User: How does this 84-residue minibinder sit on its target, an ANTAR domain-containing protein from an unclassified Phycicoccus?

Target: MSQQTVHTKNGGRRATDSESQRTLEELSAQVARNRADIDALQVGAEEASARADASDDRGIAHDTRMDALEARFDVDREVIAQLQADGLLSEEHAAHLSHALQSSRKIGAAIGIVMAERKVSEAAAFHILSKASQDSNRKLQVVAHEVVSDGNTRGLRPD

Starting binder: SDIEEEIEELLEEAIENFAKVAELMESGDPDYQKEAKKLIKQVKKNIDKAEELLESAKDDGILISLATKVTKLQQLLIFMIKAF

Folding the sequences together gives this model.
């Protein structure tokens, strides 16, 4: 008669508990680092805005902003897809966020073209685009797409 | 548990506010950046509260899942802050 002596409690549960505890500790540390990064980004964004106003160096800021937006686009799509796969984002919210990311890239590019061509600040360039959007009753992303496609701002003055 | 439900409500509110930011970015409203910044501050408040509640709770598997969701929402928040 075969008898089975079971010694599973210590081995199985300890390994699972240790792995889960290490995972939770790593996640907690990641959450704290992300929070610190977010805090620093908000302070840095305020300082960058103040420096841009003081330096009036729009051309260099424009190029750096374009590169940064392009690099982040792929990462942000992956995050949205992961949140949707995890059930946190609905299909509708994921579609809205994905579309907004695409629109943000076009709007940023259009802002850069307006800044360079009309030699205005980022805020003024955005205002020009927003006014054109309102005057033509078209969404901002559509106006931005036309500016990018044209490579100039002639479409913002319908004459 | 009550803590898990509170965290889930905070994350759902954050998601709704992210969706509102996306709608503002598409709207053409010349003041969208100001309103978006308000919503982003509220999102950060909700996520920070969720972190606080996670730290006060005991270890279990459901907290690992919620902590993972918090990290993903923090990454999305980083994008939204940079998009200004």
């Amino acid at each position: 008669m075969s008898q089975q002596t079971v010694h599973t409690k210590n081995g199985g549960r300890r390994a699972t508990d240790s792995e889960s505890q290490r995972t939770l500790e790593e996640l907690s540390a990641q959450v704290a680092r992300n929070r610190a990064d977010i805090d620093a980004l908000q302070v840095g964004a305020e300082e960058a805005s103040a420096r841009a106003d003081a330096s009036d160096d729009r051309g260099i800021a424009h190029d750096t902003r374009m590169d940064a937006l392009e690099a982040r686009f792929d990462v942000d799509r992956e995050v949205i897809a992961q949140l949707q796969a995890d059930g946190l984002l609905s299909e509708e919210h994921a579609a809205h966020l994905s579309h907004a990311l695409q629109s943000s890239r076009k709007i940023g590019a259009a802002i850069g073209i307006v800044m360079a061509e009309r030699k205005v600040s980022e805020a003024a360039a955005f205002h020009i685009l927003s006014k054109a959007s309102q005057d033509s009753n078209r969404k901002l992303q559509v106006v931005a797409h036309e500016v990018v496609s044209d490579g100039n701002t002639r479409g913002l003055r319908p004459d | 548990s009550d803590i898990e439900e509170e965290i889930e409500e905070l994350l759902e509110e954050a998601i709704e506010n992210f969706a509102k930011v996306a709608e503002l970015m598409e709207s053409g409203d010349p003041d969208y950046q100001k309103e978006a910044k308000k919503l982003i501050k509220q999102v950060k408040k909700n996520i920070d509260k969720a972190e606080e509640l996670l730290e006060s709770a005991k270890d279990d598997g459901i907290l690992i899942s919620l902590a993972t969701k918090v990290t993903k929402l923090q990454q999305l928040l980083i994008f939204m802050i940079k998009a200004f």

Advisor: The binder's helix 3 runs along the target's helical stretches from Ser20 to Gln42 and around Asp76 to Leu83. Its helix 1 faces the target from Leu88 to Ser104, and helix 2 forms salt bridges with target Arg35 and Asp39. Every structure and every gain, loss or tie here is computed rather than measured.

User: Call the best design so far the incumbent. What is the net effect on binding when it takes the substitution Q74N?

Advisor: A large predicted loss. Binder Gln74, on helix 3, hydrogen-bonds to target Asn34 and the Val31 backbone while touching Ile38. Asparagine only touches Asn34 and makes neither bond, probably because it is one carbon shorter.

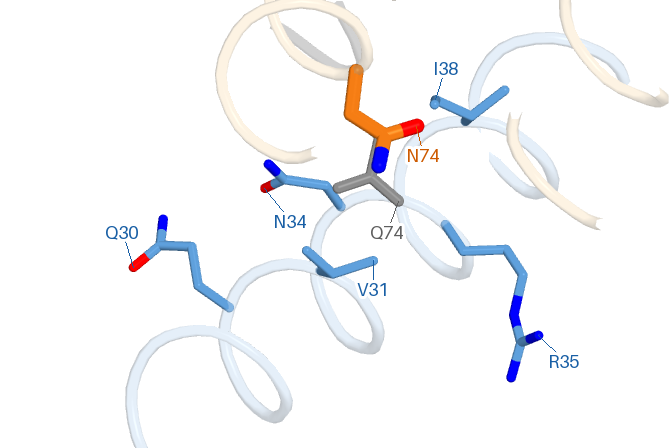
Q74N, with the old side chain gray, the new one orange, and target residues including Val31, Asn34 and Ile38 blue. Only one of the repeated predictions is pictured each time, with dashes for its possible hydrogen bonds; the discussion ignores those that don't recur across predictions.

User: Does the binder attach better after I81V?

Advisor: No, about as before in the prediction. Valine, near the end of helix 3, keeps isoleucine's contacts with target Leu41 and Gln42, so the extra carbon seems dispensable.

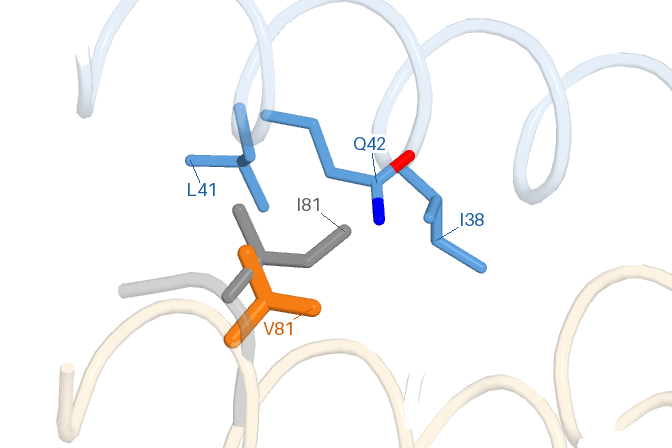
I81V beside target Ile38, Leu41 and Gln42.

User: Would it bind better or worse after Q75R?

Advisor: Neither; binding is expected to be similar. Both side chains rest against target Val79 from helix 3, and the added charge forms no salt bridge.

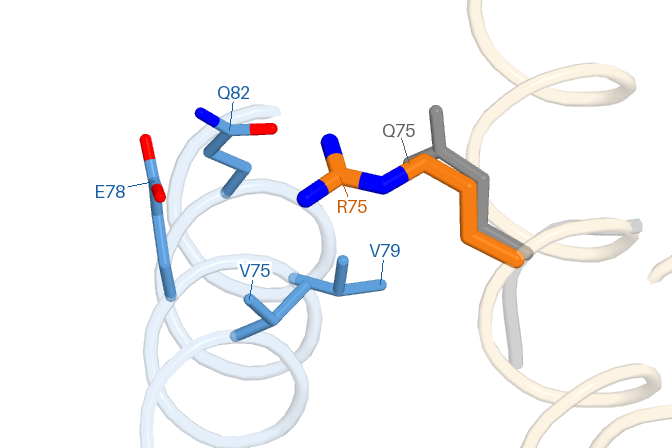
Q75R beside target Glu78, Val79 and Gln82.

User: True or false: E51R makes it a weaker binder.

Advisor: True, it is predicted to weaken. Binder Glu51, on helix 2, forms a salt bridge with target Arg35, and arginine puts a like charge there instead. Binder Asp48 picks up a bridge to Arg35, apparently without making up the loss.

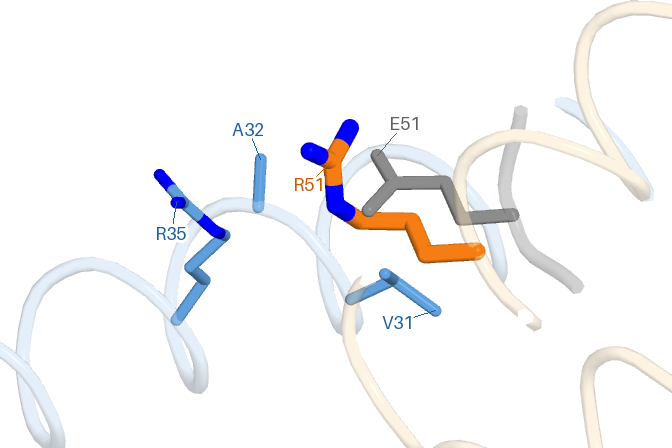
E51R beside target Val31 and Arg35.

User: If the binder carried M25I, would binding get stronger?

Advisor: No, computed binding stays about the same. This helix 1 residue trades contact with target Ser104 for Ala100, seemingly an even exchange.

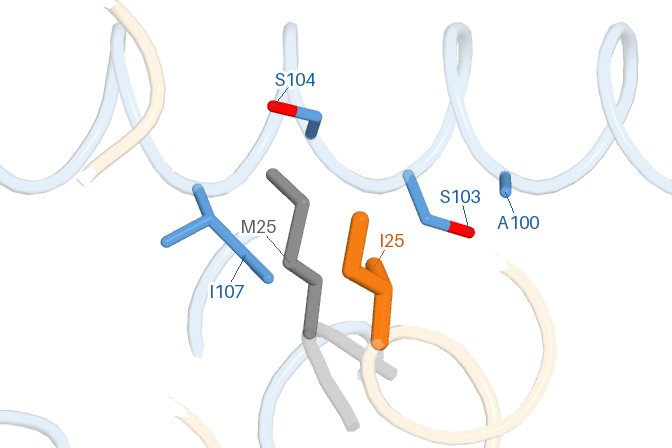
M25I beside target Ala100 and Ser104.

User: What is the net effect of A19L?

Advisor: A predicted gain in binding. Alanine on helix 1 touches only target His93, whereas leucine also reaches Leu97, plausibly burying more nonpolar surface. This variant replaces the starting design as the incumbent.

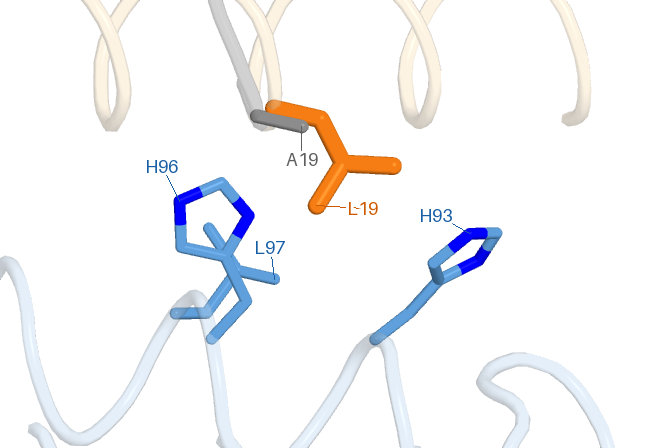
A19L beside target His93 and Leu97.

User: Does it attach better with D60M added?

Advisor: No, modelled binding is much as before. Aspartate on helix 3 only grazes target Leu24. Methionine lies against both Leu24 and Ser20, but the added contact brings no clear benefit.

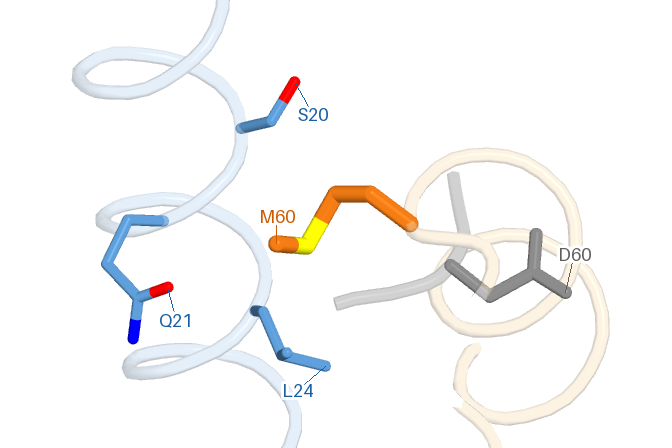
D60M beside target Ser20 and Leu24.

User: Better or worse after A22E?

Advisor: Far worse, by prediction. Binder Ala22, on helix 1, nestles against target His96 and Leu97. Glutamate loses both and meets Ala100, while binder Glu26 loses its hydrogen bond to target His99. A larger, charged group probably fits poorly in this close, partly nonpolar spot.

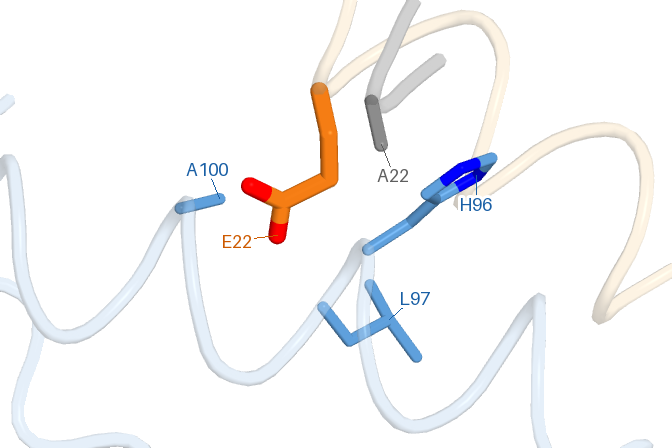
A22E beside target His96, Leu97 and Ala100.

User: True or false: F79I weakens binding.

Advisor: False, predicted binding strengthens, and F79I joins A19L in the incumbent. On helix 3, isoleucine keeps phenylalanine's contacts with target Asp76 and Val79 and exchanges Val75 for Leu101. Binder Leu76 also gains contact with target Leu83, suggesting that the smaller side chain lets the helix settle better.

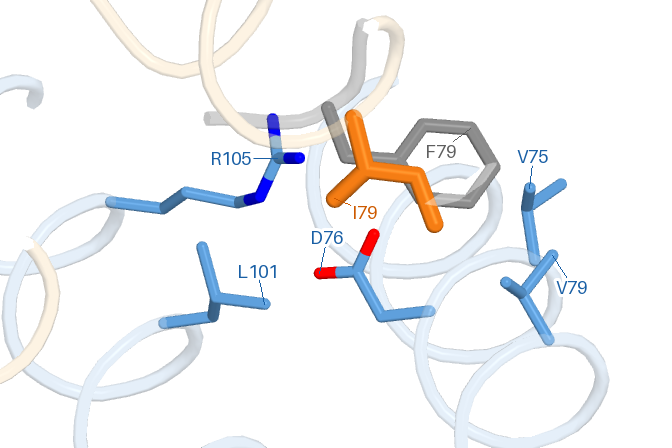
F79I beside target Asp76, Val79 and Leu101.

User: Would binding get stronger with K69L?

Advisor: No, it is expected to weaken instead. Leucine on helix 3 keeps lysine's contact with target Leu88 and adds Val6. Elsewhere some contacts appear, but binder Ile15, Ile64 and Leu76 lose target Leu88, Leu24 and Leu83, respectively. These mixed changes leave the cause unclear.

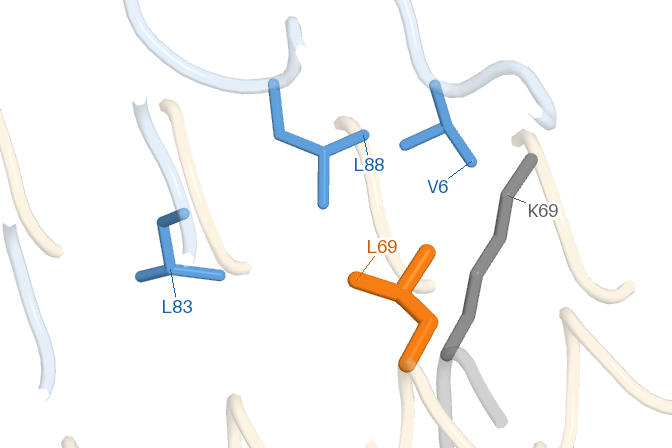
K69L beside target Val6, Leu83 and Leu88.

User: What is the net effect of I15T/K41N/Q74W?

Advisor: A large loss in computed binding. Tryptophan touches target Asn34 and Ile38 but makes neither of glutamine's hydrogen bonds. Binder position 15, on helix 1, shifts from target Leu88 to Leu89, and position 41, on helix 2, has no steady contact either way. Given Q74N, the lost bonds are a likely cause, though this variant cannot separate the three substitutions.

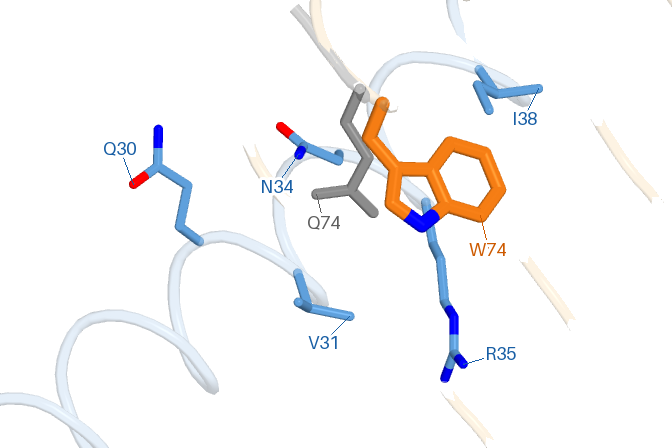
Q74W beside target Val31, Asn34 and Ile38.

User: Does the binder attach better after A67L/Q74N/L77I?

Advisor: No, it is predicted to attach less well. On helix 3, positions 67 and 77 keep their respective target partners, Leu27 and Ile38, while Asn74 again lacks glutamine's hydrogen bonds. That may explain the loss, despite a new backbone hydrogen bond between binder Thr71 and target Asn34.

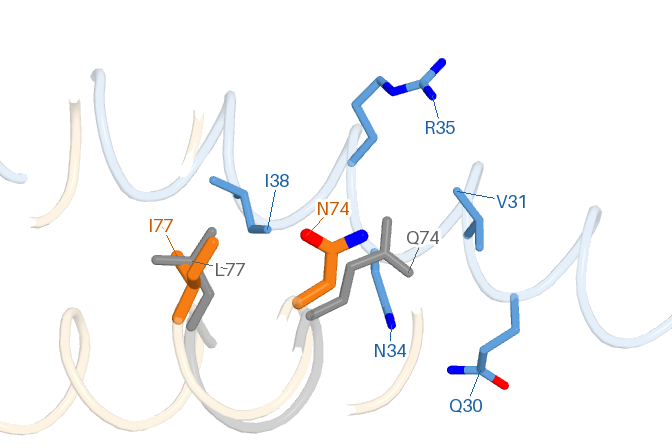
Q74N and L77I beside target Val31, Asn34 and Ile38.

User: Would it bind better or worse after I81M?

Advisor: Neither, according to the prediction. The incumbent's Ile81 touches target Gln42, and methionine adds Ile38 and Leu41. Together with I81V, this suggests a position tolerant of different nonpolar shapes.

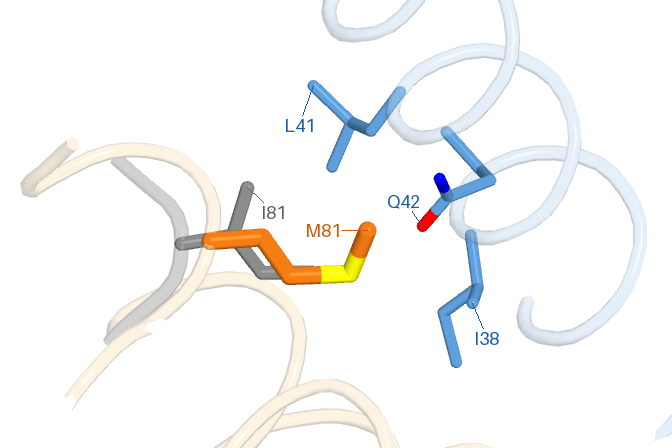
I81M beside target Ile38, Leu41 and Gln42.

User: True or false: I15Y/I64N/K72G makes it a weaker binder.

Advisor: True, modelled binding is far weaker. On helix 3, Asn64 keeps target Leu24 and Leu27 but loses Ser20 and Thr23, and Gly72 gives up lysine's hydrogen bond to target Gln82 and scarcely reaches Leu83. Binder Tyr15 meets target Leu89 instead of Leu88. A polar group against leucines and a helix-loosening glycine could both hurt, but neither is tested alone.

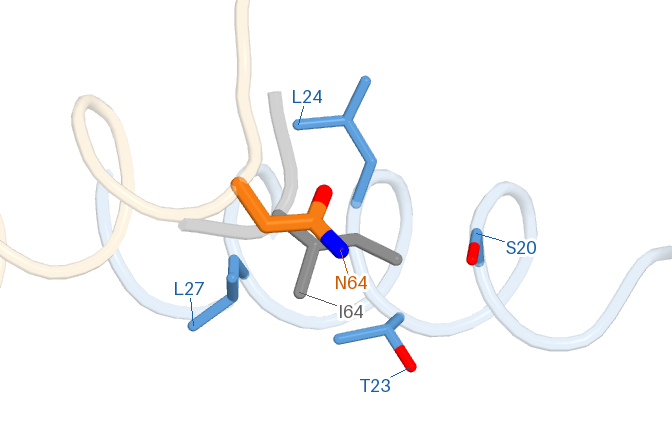
I64N beside target Ser20, Thr23, Leu24 and Leu27.

User: If the binder carried M25V/K72R/A83Q, would binding get stronger?

Advisor: Yes, it is predicted to, and all three enter the incumbent. Binder Arg72 replaces lysine's hydrogen bond to target Gln82 with a salt bridge to Asp86. At the end of helix 3, where alanine only brushes the target, Gln83 hydrogen-bonds to target Ser104 through both its side chain and backbone, and touches Arg105. Binder Val25 keeps target Ser104 and swaps Leu101 for Ala100. The new polar pairings may drive the gain, but no single substitution can be credited.

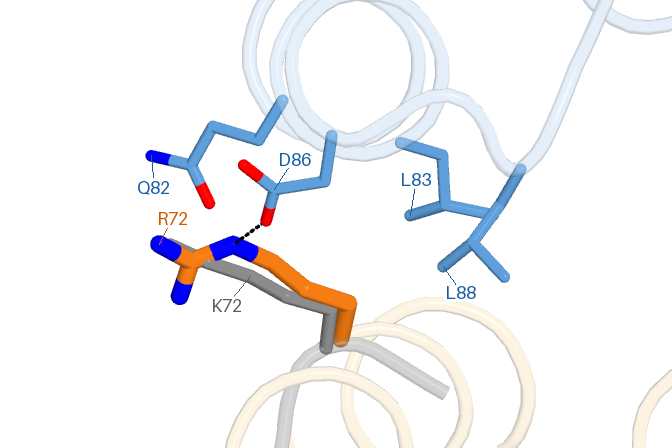
K72R beside target Gln82, Leu83 and Asp86.

User: What is the net effect of L77M?

Advisor: No net effect on computed binding. Methionine leans on target Ile38 from helix 3 just as leucine does, so either seems adequate.

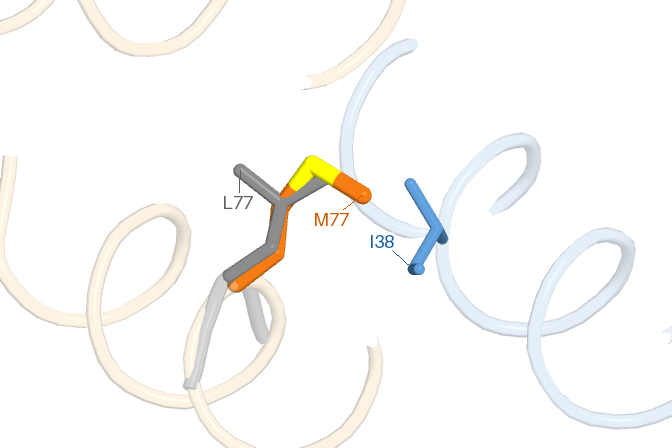
L77M beside target Ile38.

User: Does it attach better after L76K?

Advisor: No, it is predicted to attach far less well. Binder Leu76, on helix 3, lightly touches target Val79, Leu83, Leu97 and Leu101. The lysine variant cannot be placed reliably on the target, so its contacts are unknown, but burying a charge among those nonpolar residues is probably costly.

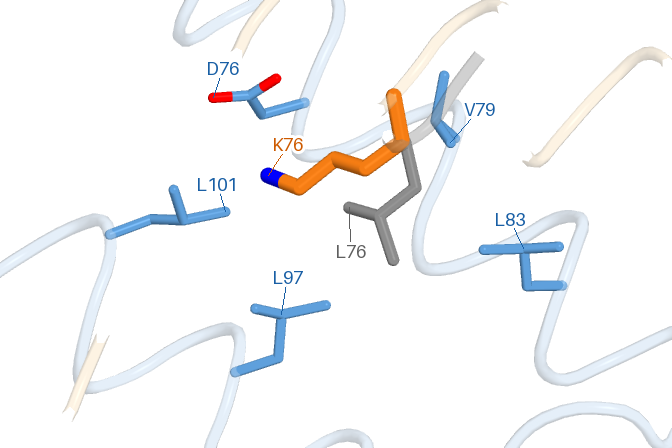
L76K with target Val79, Leu83, Leu97 and Leu101.

User: Which design is best overall?

Advisor: The one carrying A19L/M25V/K72R/F79I/A83Q. It is predicted to bind far better than the start, with a confidently modelled interface.

Final binder: SDIEEEIEELLEEAIENFLKVAELVESGDPDYQKEAKKLIKQVKKNIDKAEELLESAKDDGILISLATKVTRLQQLLIIMIKQF

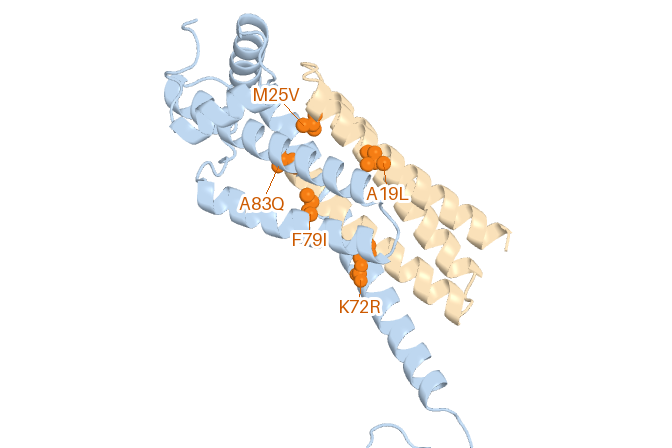
The final complex, with the target pale blue, the binder pale orange, and side chains that differ from the start as orange spheres.

User: What does this target want from a binder?

Advisor: The predictions favor a largely nonpolar face on helix 3, with well-placed polar partners. Binder Gln74 has the reach to hydrogen-bond with target Val31 and Asn34, and isoleucine outdoes phenylalanine at binder position 79. On the other helices, they favor Leu19 and the small Ala22 against target Leu97, and acidic Glu51 opposite target Arg35. Binder Ile64 by target Leu24 and Leu27, Arg72 by target Asp86, and Gln83 by target Ser104 also look useful, though only from combined substitutions.

They disfavor glutamate at binder position 22, lysine at 76, arginine at 51, leucine at 69, and losing the hydrogen bonds at 74. Positions 60, 75, 77 and 81 tolerate the single substitutions tried without improving, so added contact alone is no assurance of better predicted binding.